# Nanobody design against the antitoxin HigA-2

The target was HigA-2, the antitoxin of a bacterial toxin-antitoxin pair.

Target sequence: MTRKKRNSRILQEVHEMASDLHRIGLIDKRRMREFDALCHLDVHEMPPQKIKSLRQQARVSQAVFAALLNTSVSTVQKWEIGDKKPSGPSLKLLNLIERKGLEAVL

Starting nanobody (VHH): QVQLQESGGGLVQPGGSLRLSCAASGDKPRFLDTGWYRQSPGKQRELVATILPGGRTIHVYSVKGRFTISRENAKNAWYLQMNSLKPEDTGVYYCHAFLENDGESWGQGTQVTVSS

Here is the predicted structure of the unmutated complex.
Amino acid sequence: MTRKKRNSRILQEVHEMASDLHRIGLIDKRRMREFDALCHLDVHEMPPQKIKSLRQQARVSQAVFAALLNTSVSTVQKWEIGDKKPSGPSLKLLNLIERKGLEAVL
Amino acid sequence: QVQLQESGGGLVQPGGSLRLSCAASGDKPRFLDTGWYRQSPGKQRELVATILPGGRTIHVYSVKGRFTISRENAKNAWYLQMNSLKPEDTGVYYCHAFLENDGESWGQGTQVTVSS
């Protein structure tokens, strides 16, 4: 039986670093819980139509969505028309919103 | 169509306070997020604060702890209380409403100038 869990080594190393930062007080409990959720998330690429659907289901403007994702309005606009693909932290946050709803990033 | 009208802008010294008001008139559809943006000289218009559906508030980092957004549902009005004003807060402040079907409505803007 082939398992697709080998890509989690990087996430485990990043999780250990975040745990160290929390232990010494550089990140708080809320941030650590958000990070824990991201580290257990299967991260998929997200097509433009799905990104727009997530935002519309959350009933927020592109500017508010950008603020919640800590990115620019221009970036969100480009994601929704397919001129740019989300990556790194933004993609992880989008996947988190898909699984747990907007409350996961508030 | 809904129309938004700002008031409360002006000239104030650093450390001072202002309260901006936004009043909605005309056909008043269901508002989703409602908030305030600002445009500083030479910069693009940026979100300052908003109230989400359900009442949660978001303030951008640069104003958190100094500005407070609020809404008065009975009047279809929302407000921005601005305390501890700094020169970098200078700009044109716009009230904004996000509507269903990706609609948006904007006020005309009110000038806020923070200068000694």

The site on the target was mostly helical. It ran from K52, R55, Q56 and A58 through a loop made of R59, V60 and S61 to a nonpolar surface of A63, V64, A67 and L68, with E103 and the terminal L106 nearby. Numbering is sequential along each chain and follows no antibody scheme.

All structures and all effects on binding were computed, not measured. A script chose the edits, and each mutant was built on the running best and compared with it.

## CDR3 and CDR2 at the flanks of the site

D102P was predicted to make the binder less potent at binding HigA-2. In the starting design, this CDR3 aspartate formed a salt bridge with target R55 and a hydrogen bond with target Q56. A proline side chain can supply neither, and it also restricts the backbone of the loop. Either effect may have mattered, but the mutant could not be placed reliably on the target. The starting design remained the running best.

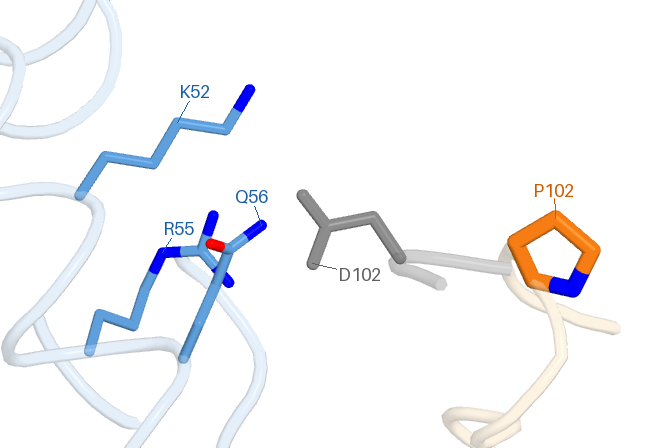
D102P laid onto the earlier design's pose, with the old side chain in gray, the new one in orange, and target K52, R55 and Q56 in blue. These views use one predicted model apiece and draw its polar contacts as dashes; the text goes by what most predictions agree on, which may be fewer bonds.

Computed against the running best, L52I came out positive for binding. The CDR2 leucine had rested against target L106, and isoleucine kept that contact while also reaching target V60. The two side chains are equal in size and similarly nonpolar, so the gain probably came from shape: isoleucine branches closer to the backbone and fills a different space. The edit was carried forward.

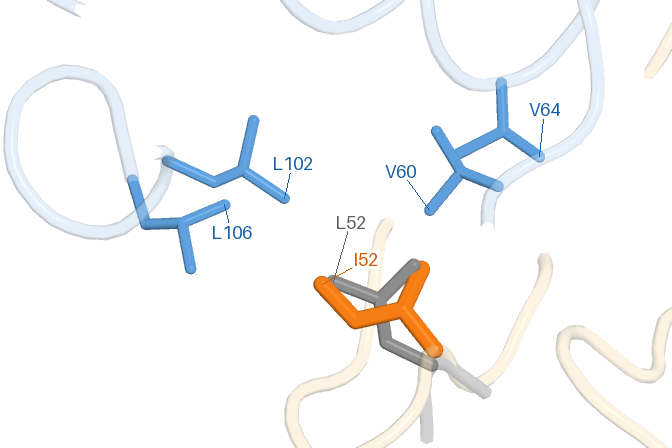
L52I with target V60, V64, L102 and L106.

If the binder acquired N101G, the complex was expected to be about as stable as before. Neither asparagine nor glycine at this CDR3 position made a lasting contact with the target, which may be why removing the side chain mattered so little. The edit was not kept.

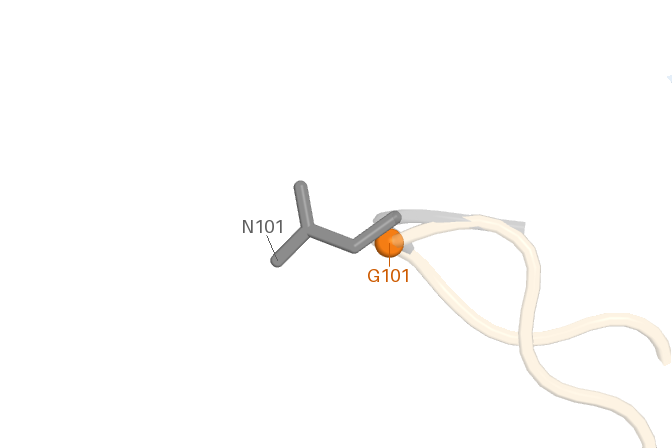
N101G, with no target residue close enough to be drawn.

## CDR1 and its partners around the target loop

With L32D/I58L in place, the modelled binder appeared to outbind the running best. In CDR1, L32 had only leaned against target R59, whereas aspartate stayed in contact and added a salt bridge to the positively charged arginine. In CDR2, I58 had touched target L68, and leucine extended that nonpolar contact to target A67. Both changes made chemical sense, but this mutant could not divide the credit between them. Both were carried forward.

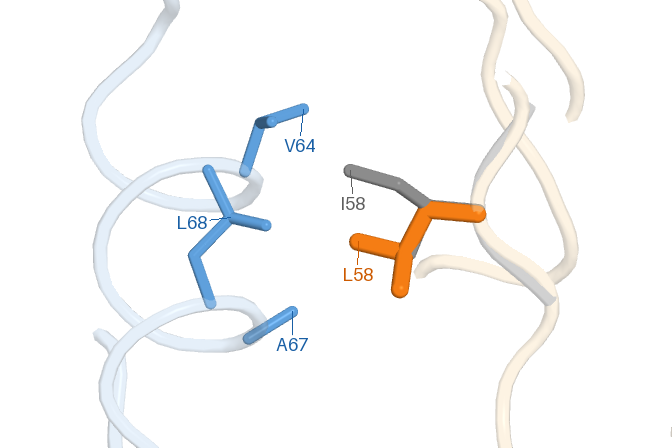
I58L with target V64, A67 and L68.

D33T/F98Y was predicted to be a large setback. Binder D33 in CDR1 had hydrogen-bonded to the side chain and backbone of target S61 and touched target V64. Binder F98 in CDR3 had lain across target R59, V60 and S61. The mutant gave no trustworthy pose, so its contacts were unknown. Threonine lacks the carboxylate and tyrosine adds a hydroxyl that needs room, and either could have disturbed the fit against the loop. The pair was dropped.

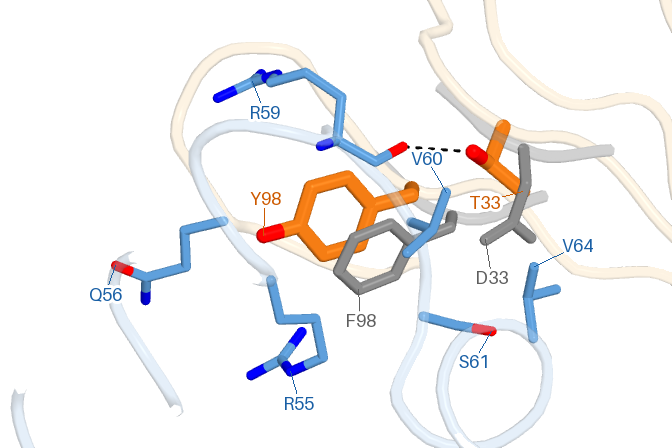
D33T/F98Y with target R55, Q56, R59, V60, S61 and V64.

D32I rendered the binder far less potent in the prediction and was discarded. Where aspartate had paired with target R59, isoleucine only grazed target S61. The nanobody shifted, binder R30 moved away from target R59, and binder D33 lost its hydrogen bond to the backbone of target S61. Because this edit came alone, it suggested that the aspartate helped hold CDR1 in position along the loop.

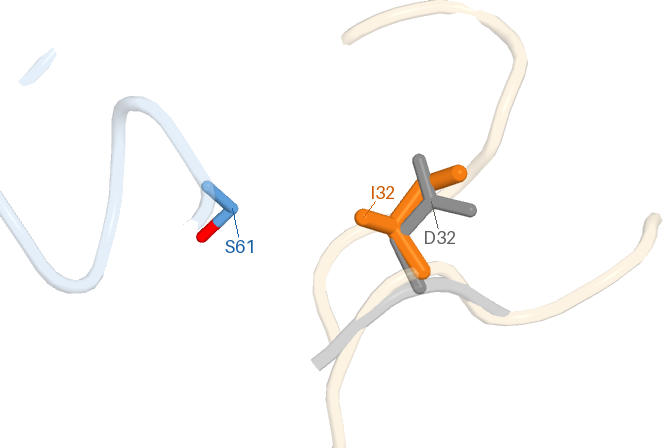
D32I near target S61, with the old binder laid onto the new pose.

For F98Q, the computed outcome was strongly negative for binding. Glutamine touched only target S61, giving up the ring's contacts with target R59 and V60. The pose moved, and binder R30 and D32 no longer lay against target R59. New contacts appeared, including binder L47 with target L68 and a backbone hydrogen bond between binder Y61 and target L106, but they evidently did not compensate. A flexible polar side chain seemed a poor substitute for a broad aromatic face, and F98 stayed.

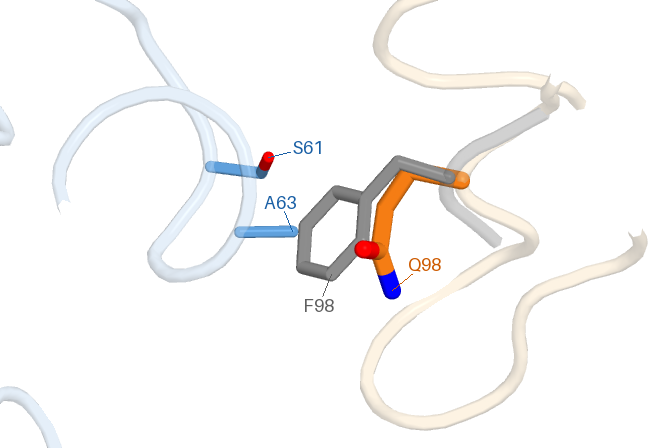
F98Q near target S61 and A63, with the old binder laid onto the new pose.

With the binder carrying D32V/R56H, the complex was expected to be much less stable. Binder D32 had formed a salt bridge with target R59, while R56 in CDR2 had formed one with target E103 and rested on target L106. Valine is uncharged, and histidine is shorter than arginine and mostly neutral, so charge pairing probably suffered in both places. No dependable pose emerged, and the cost of R56H alone remained unknown. Neither edit was kept.

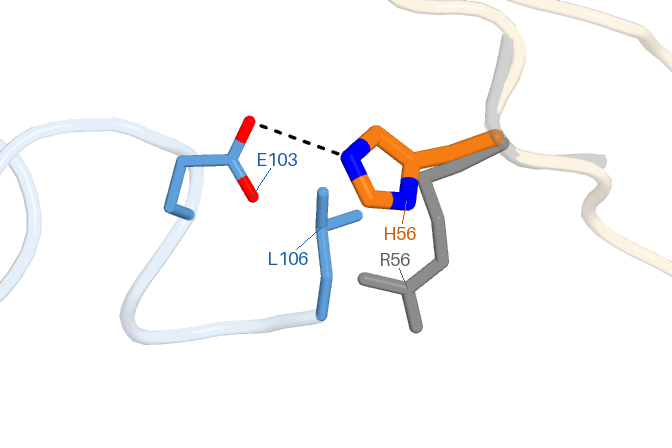
R56H with target E103 and L106.

Once D32A/F98K was in place, the modelled binder fell far short of the running best. Alanine still touched target R59 but could not form the salt bridge. Lysine kept only the ring's contact with target S61 and brought a positive charge close to target R55. Binder E100 gained a salt bridge with target R59, while binder R30 stopped resting on that residue. Lost attraction, reduced packing and new repulsion could all have contributed. The pair was rejected.

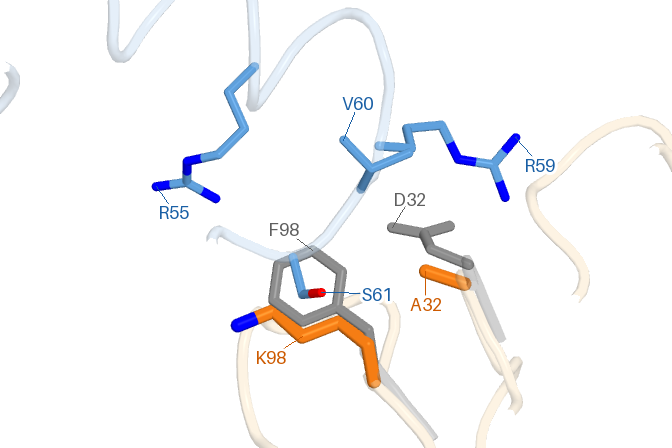
D32A/F98K with target R55, R59, V60 and S61.

## The nonpolar patch and the charged rim

I52Y was likely a major setback for predicted binding. Isoleucine had fitted against target V60 and L106, whereas the tyrosine mutant could not be positioned with any certainty. Since both leucine and isoleucine had been accommodated here, the simplest inference was that a long, rigid ring with a polar tip did not fit this small nonpolar space. I52 was retained.

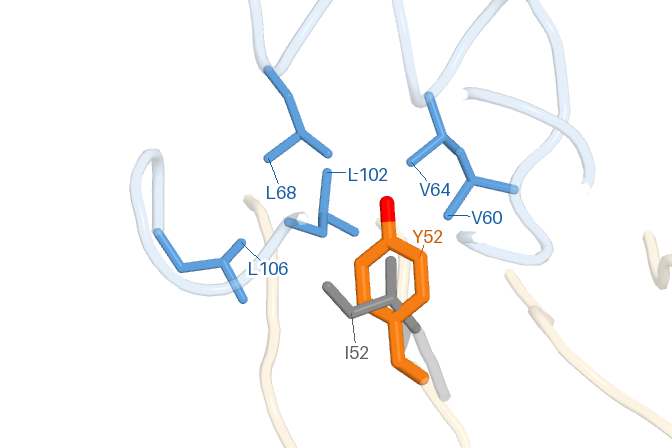
I52Y laid onto the earlier design's pose, with target V60, V64, L68, L102 and L106.

D102Y left the binder with lower predicted potency and was set aside. Tyrosine found no steady partner to replace the salt bridge with target R55 and the hydrogen bond with target Q56. Binder E100 picked up a hydrogen bond to that glutamine, but binder D33 lost touch with target V64, as did binder F98 with target R59. Together with the proline result, this pointed to the value of a carboxylate at position 102.

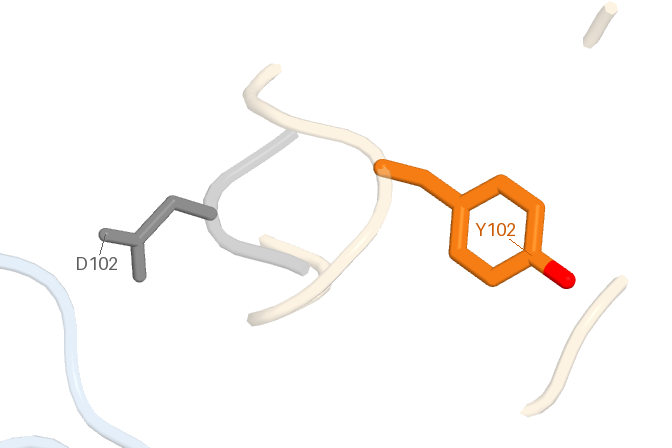
D102Y, with the old binder laid onto the new pose and no target residue close enough to be drawn.

The computed comparison of R30Y/L58V with the running best was negative for binding. In CDR1, R30 had touched target R59 despite their like charges, and tyrosine kept the contact while replacing the repulsion with a hydrogen bond. In CDR2, the shorter valine still reached target L68 but no longer A67. Binder D33 also lost contact with target V64. Poorer nonpolar packing may have outweighed an apparently helpful change at position 30, although neither edit was tested alone. Both were dropped.

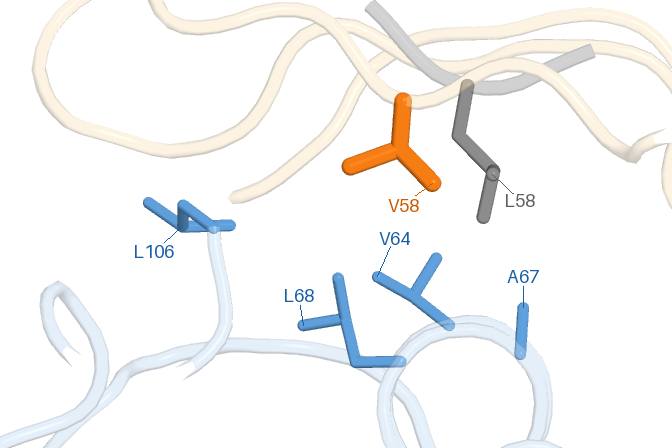
L58V with target V64, A67, L68 and L106.

## Side chains facing target V60 and S61

On acquiring D33E, the binder was expected to form a more stable complex. Glutamate preserved the hydrogen bonds to the side chain and backbone of target S61 and the contact with target V64, and it also reached target V60. Binder I52 and L58 now met target V64, while binder T50 left it. The extra methylene probably let the side chain cover more nonpolar surface without taking the carboxylate from its partner. This mutant became the running best.

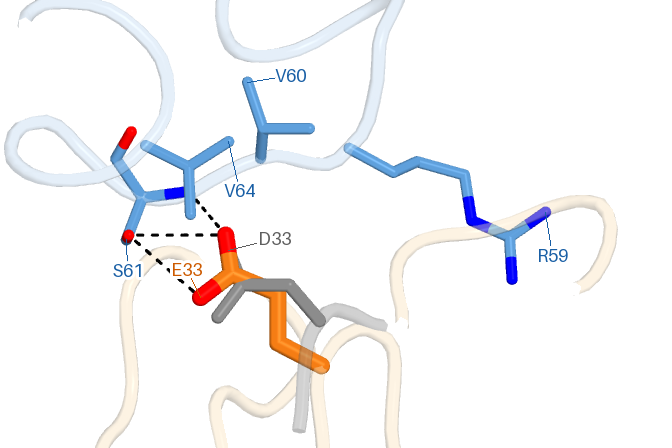
D33E with target R59, V60, S61 and V64.

With F98R in place, the binder appeared in the prediction to underperform the running best. Arginine kept the ring's contacts with target V60 and S61 and added a hydrogen bond to the backbone of target R59. However, binder D102 lost its links to target R55 and Q56, and binder R30 no longer rested on target R59. A positive charge among the target's arginines may have unsettled CDR3, costing more than the new bond offered. The edit was not adopted.

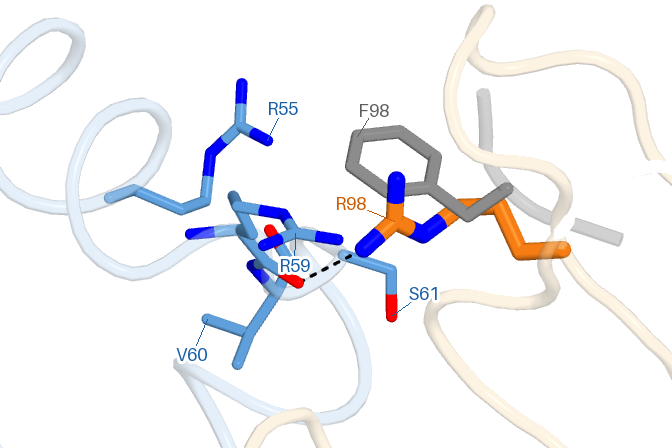
F98R with target R55, R59, V60 and S61.

E33S was predicted to be a severe setback. Glutamate had hydrogen-bonded to target S61 while lying against target V60 and V64, and without it no reliable pose was found. Serine can form hydrogen bonds, but it is uncharged and was probably too short to do the same job. That reading also fitted the earlier mutant with threonine here. E33 stayed.

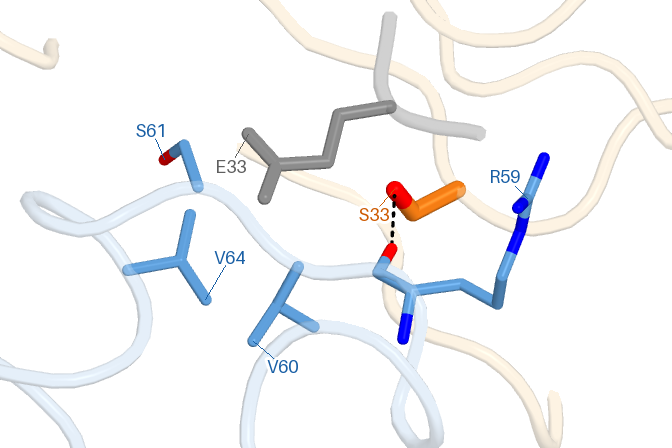
E33S with target R59, V60, S61 and V64.

## The periphery and the contact with target R59

G103K made the binder neither more nor less potent, as far as the prediction could tell. This CDR3 position had no persistent contact with the target as either glycine or lysine. Although it adjoined binder D102, the added bulk and charge seemed to be tolerated, presumably because they stayed outside the interface. The running best was unchanged.

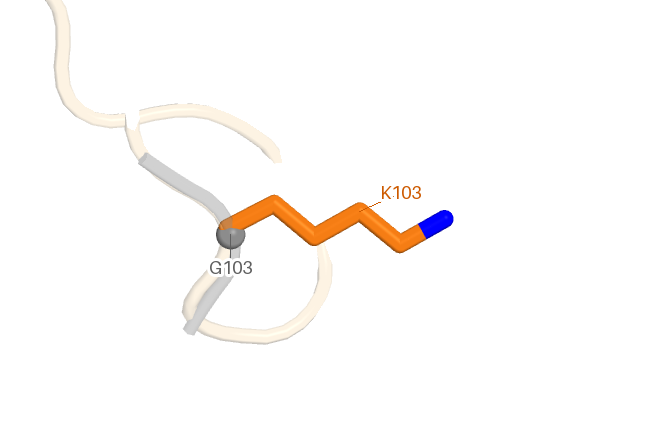
G103K, with no target residue near enough to be shown.

Computed against the running best, D32N/T57K was strongly negative for binding. Asparagine still touched target R59 but traded the salt bridge for hydrogen bonds to the backbone of target A58 and R59. Position 57 in CDR2 made no steady contact before or after. The nanobody shifted, separating binder R30 from target R59 and putting framework L47 in place of Y37 against target A63. Since asparagine is close to aspartate in shape, the lost charge was a plausible cause, though an indirect effect of T57K could not be excluded. Neither edit was kept.

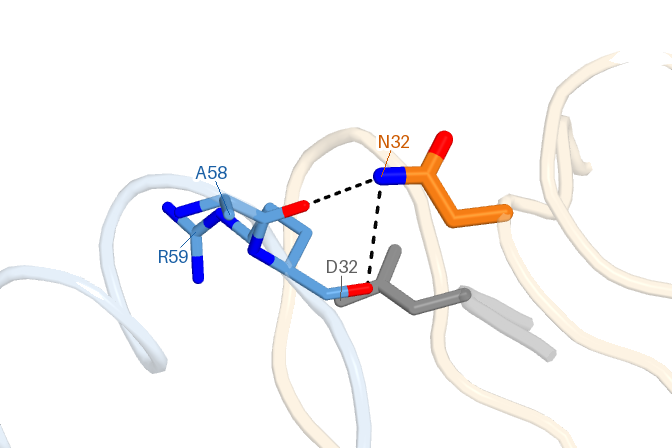
D32N with target A58 and R59.

## The interface as a whole

The best design overall carried L32D/D33E/L52I/I58L. It was predicted to bind far better than the starting nanobody, and its interface was modelled with confidence.

Final sequence: QVQLQESGGGLVQPGGSLRLSCAASGDKPRFDETGWYRQSPGKQRELVATIIPGGRTLHVYSVKGRFTISRENAKNAWYLQMNSLKPEDTGVYYCHAFLENDGESWGQGTQVTVSS

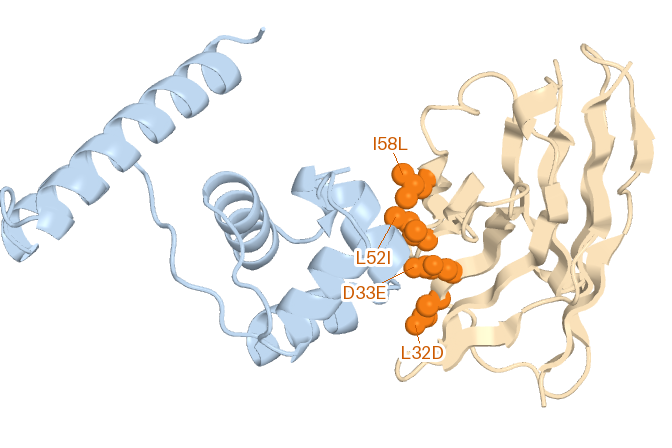
The final complex, with the target in pale blue, the binder in pale orange, and the side chains that differ from the start as orange spheres.

At the target loop, the predictions favored acidic side chains from CDR1: aspartate at binder position 32 to pair with target R59, and glutamate at 33 to hydrogen-bond with target S61 while covering V60 and V64. Phenylalanine at binder position 98 was preferred against the same loop, and aspartate at 102 beside target R55 and Q56.

On the nonpolar patch, they favored medium-sized aliphatic side chains: isoleucine at binder position 52 and, on evidence from paired edits only, leucine at 58. Binder R56 complemented target E103, though its contribution was never isolated. The edits at binder positions 101 and 103 made little difference. The predictions argued against removing the carboxylate at 32, 33 or 102, putting a bulky ring at 52, or replacing F98 with a polar or positively charged side chain.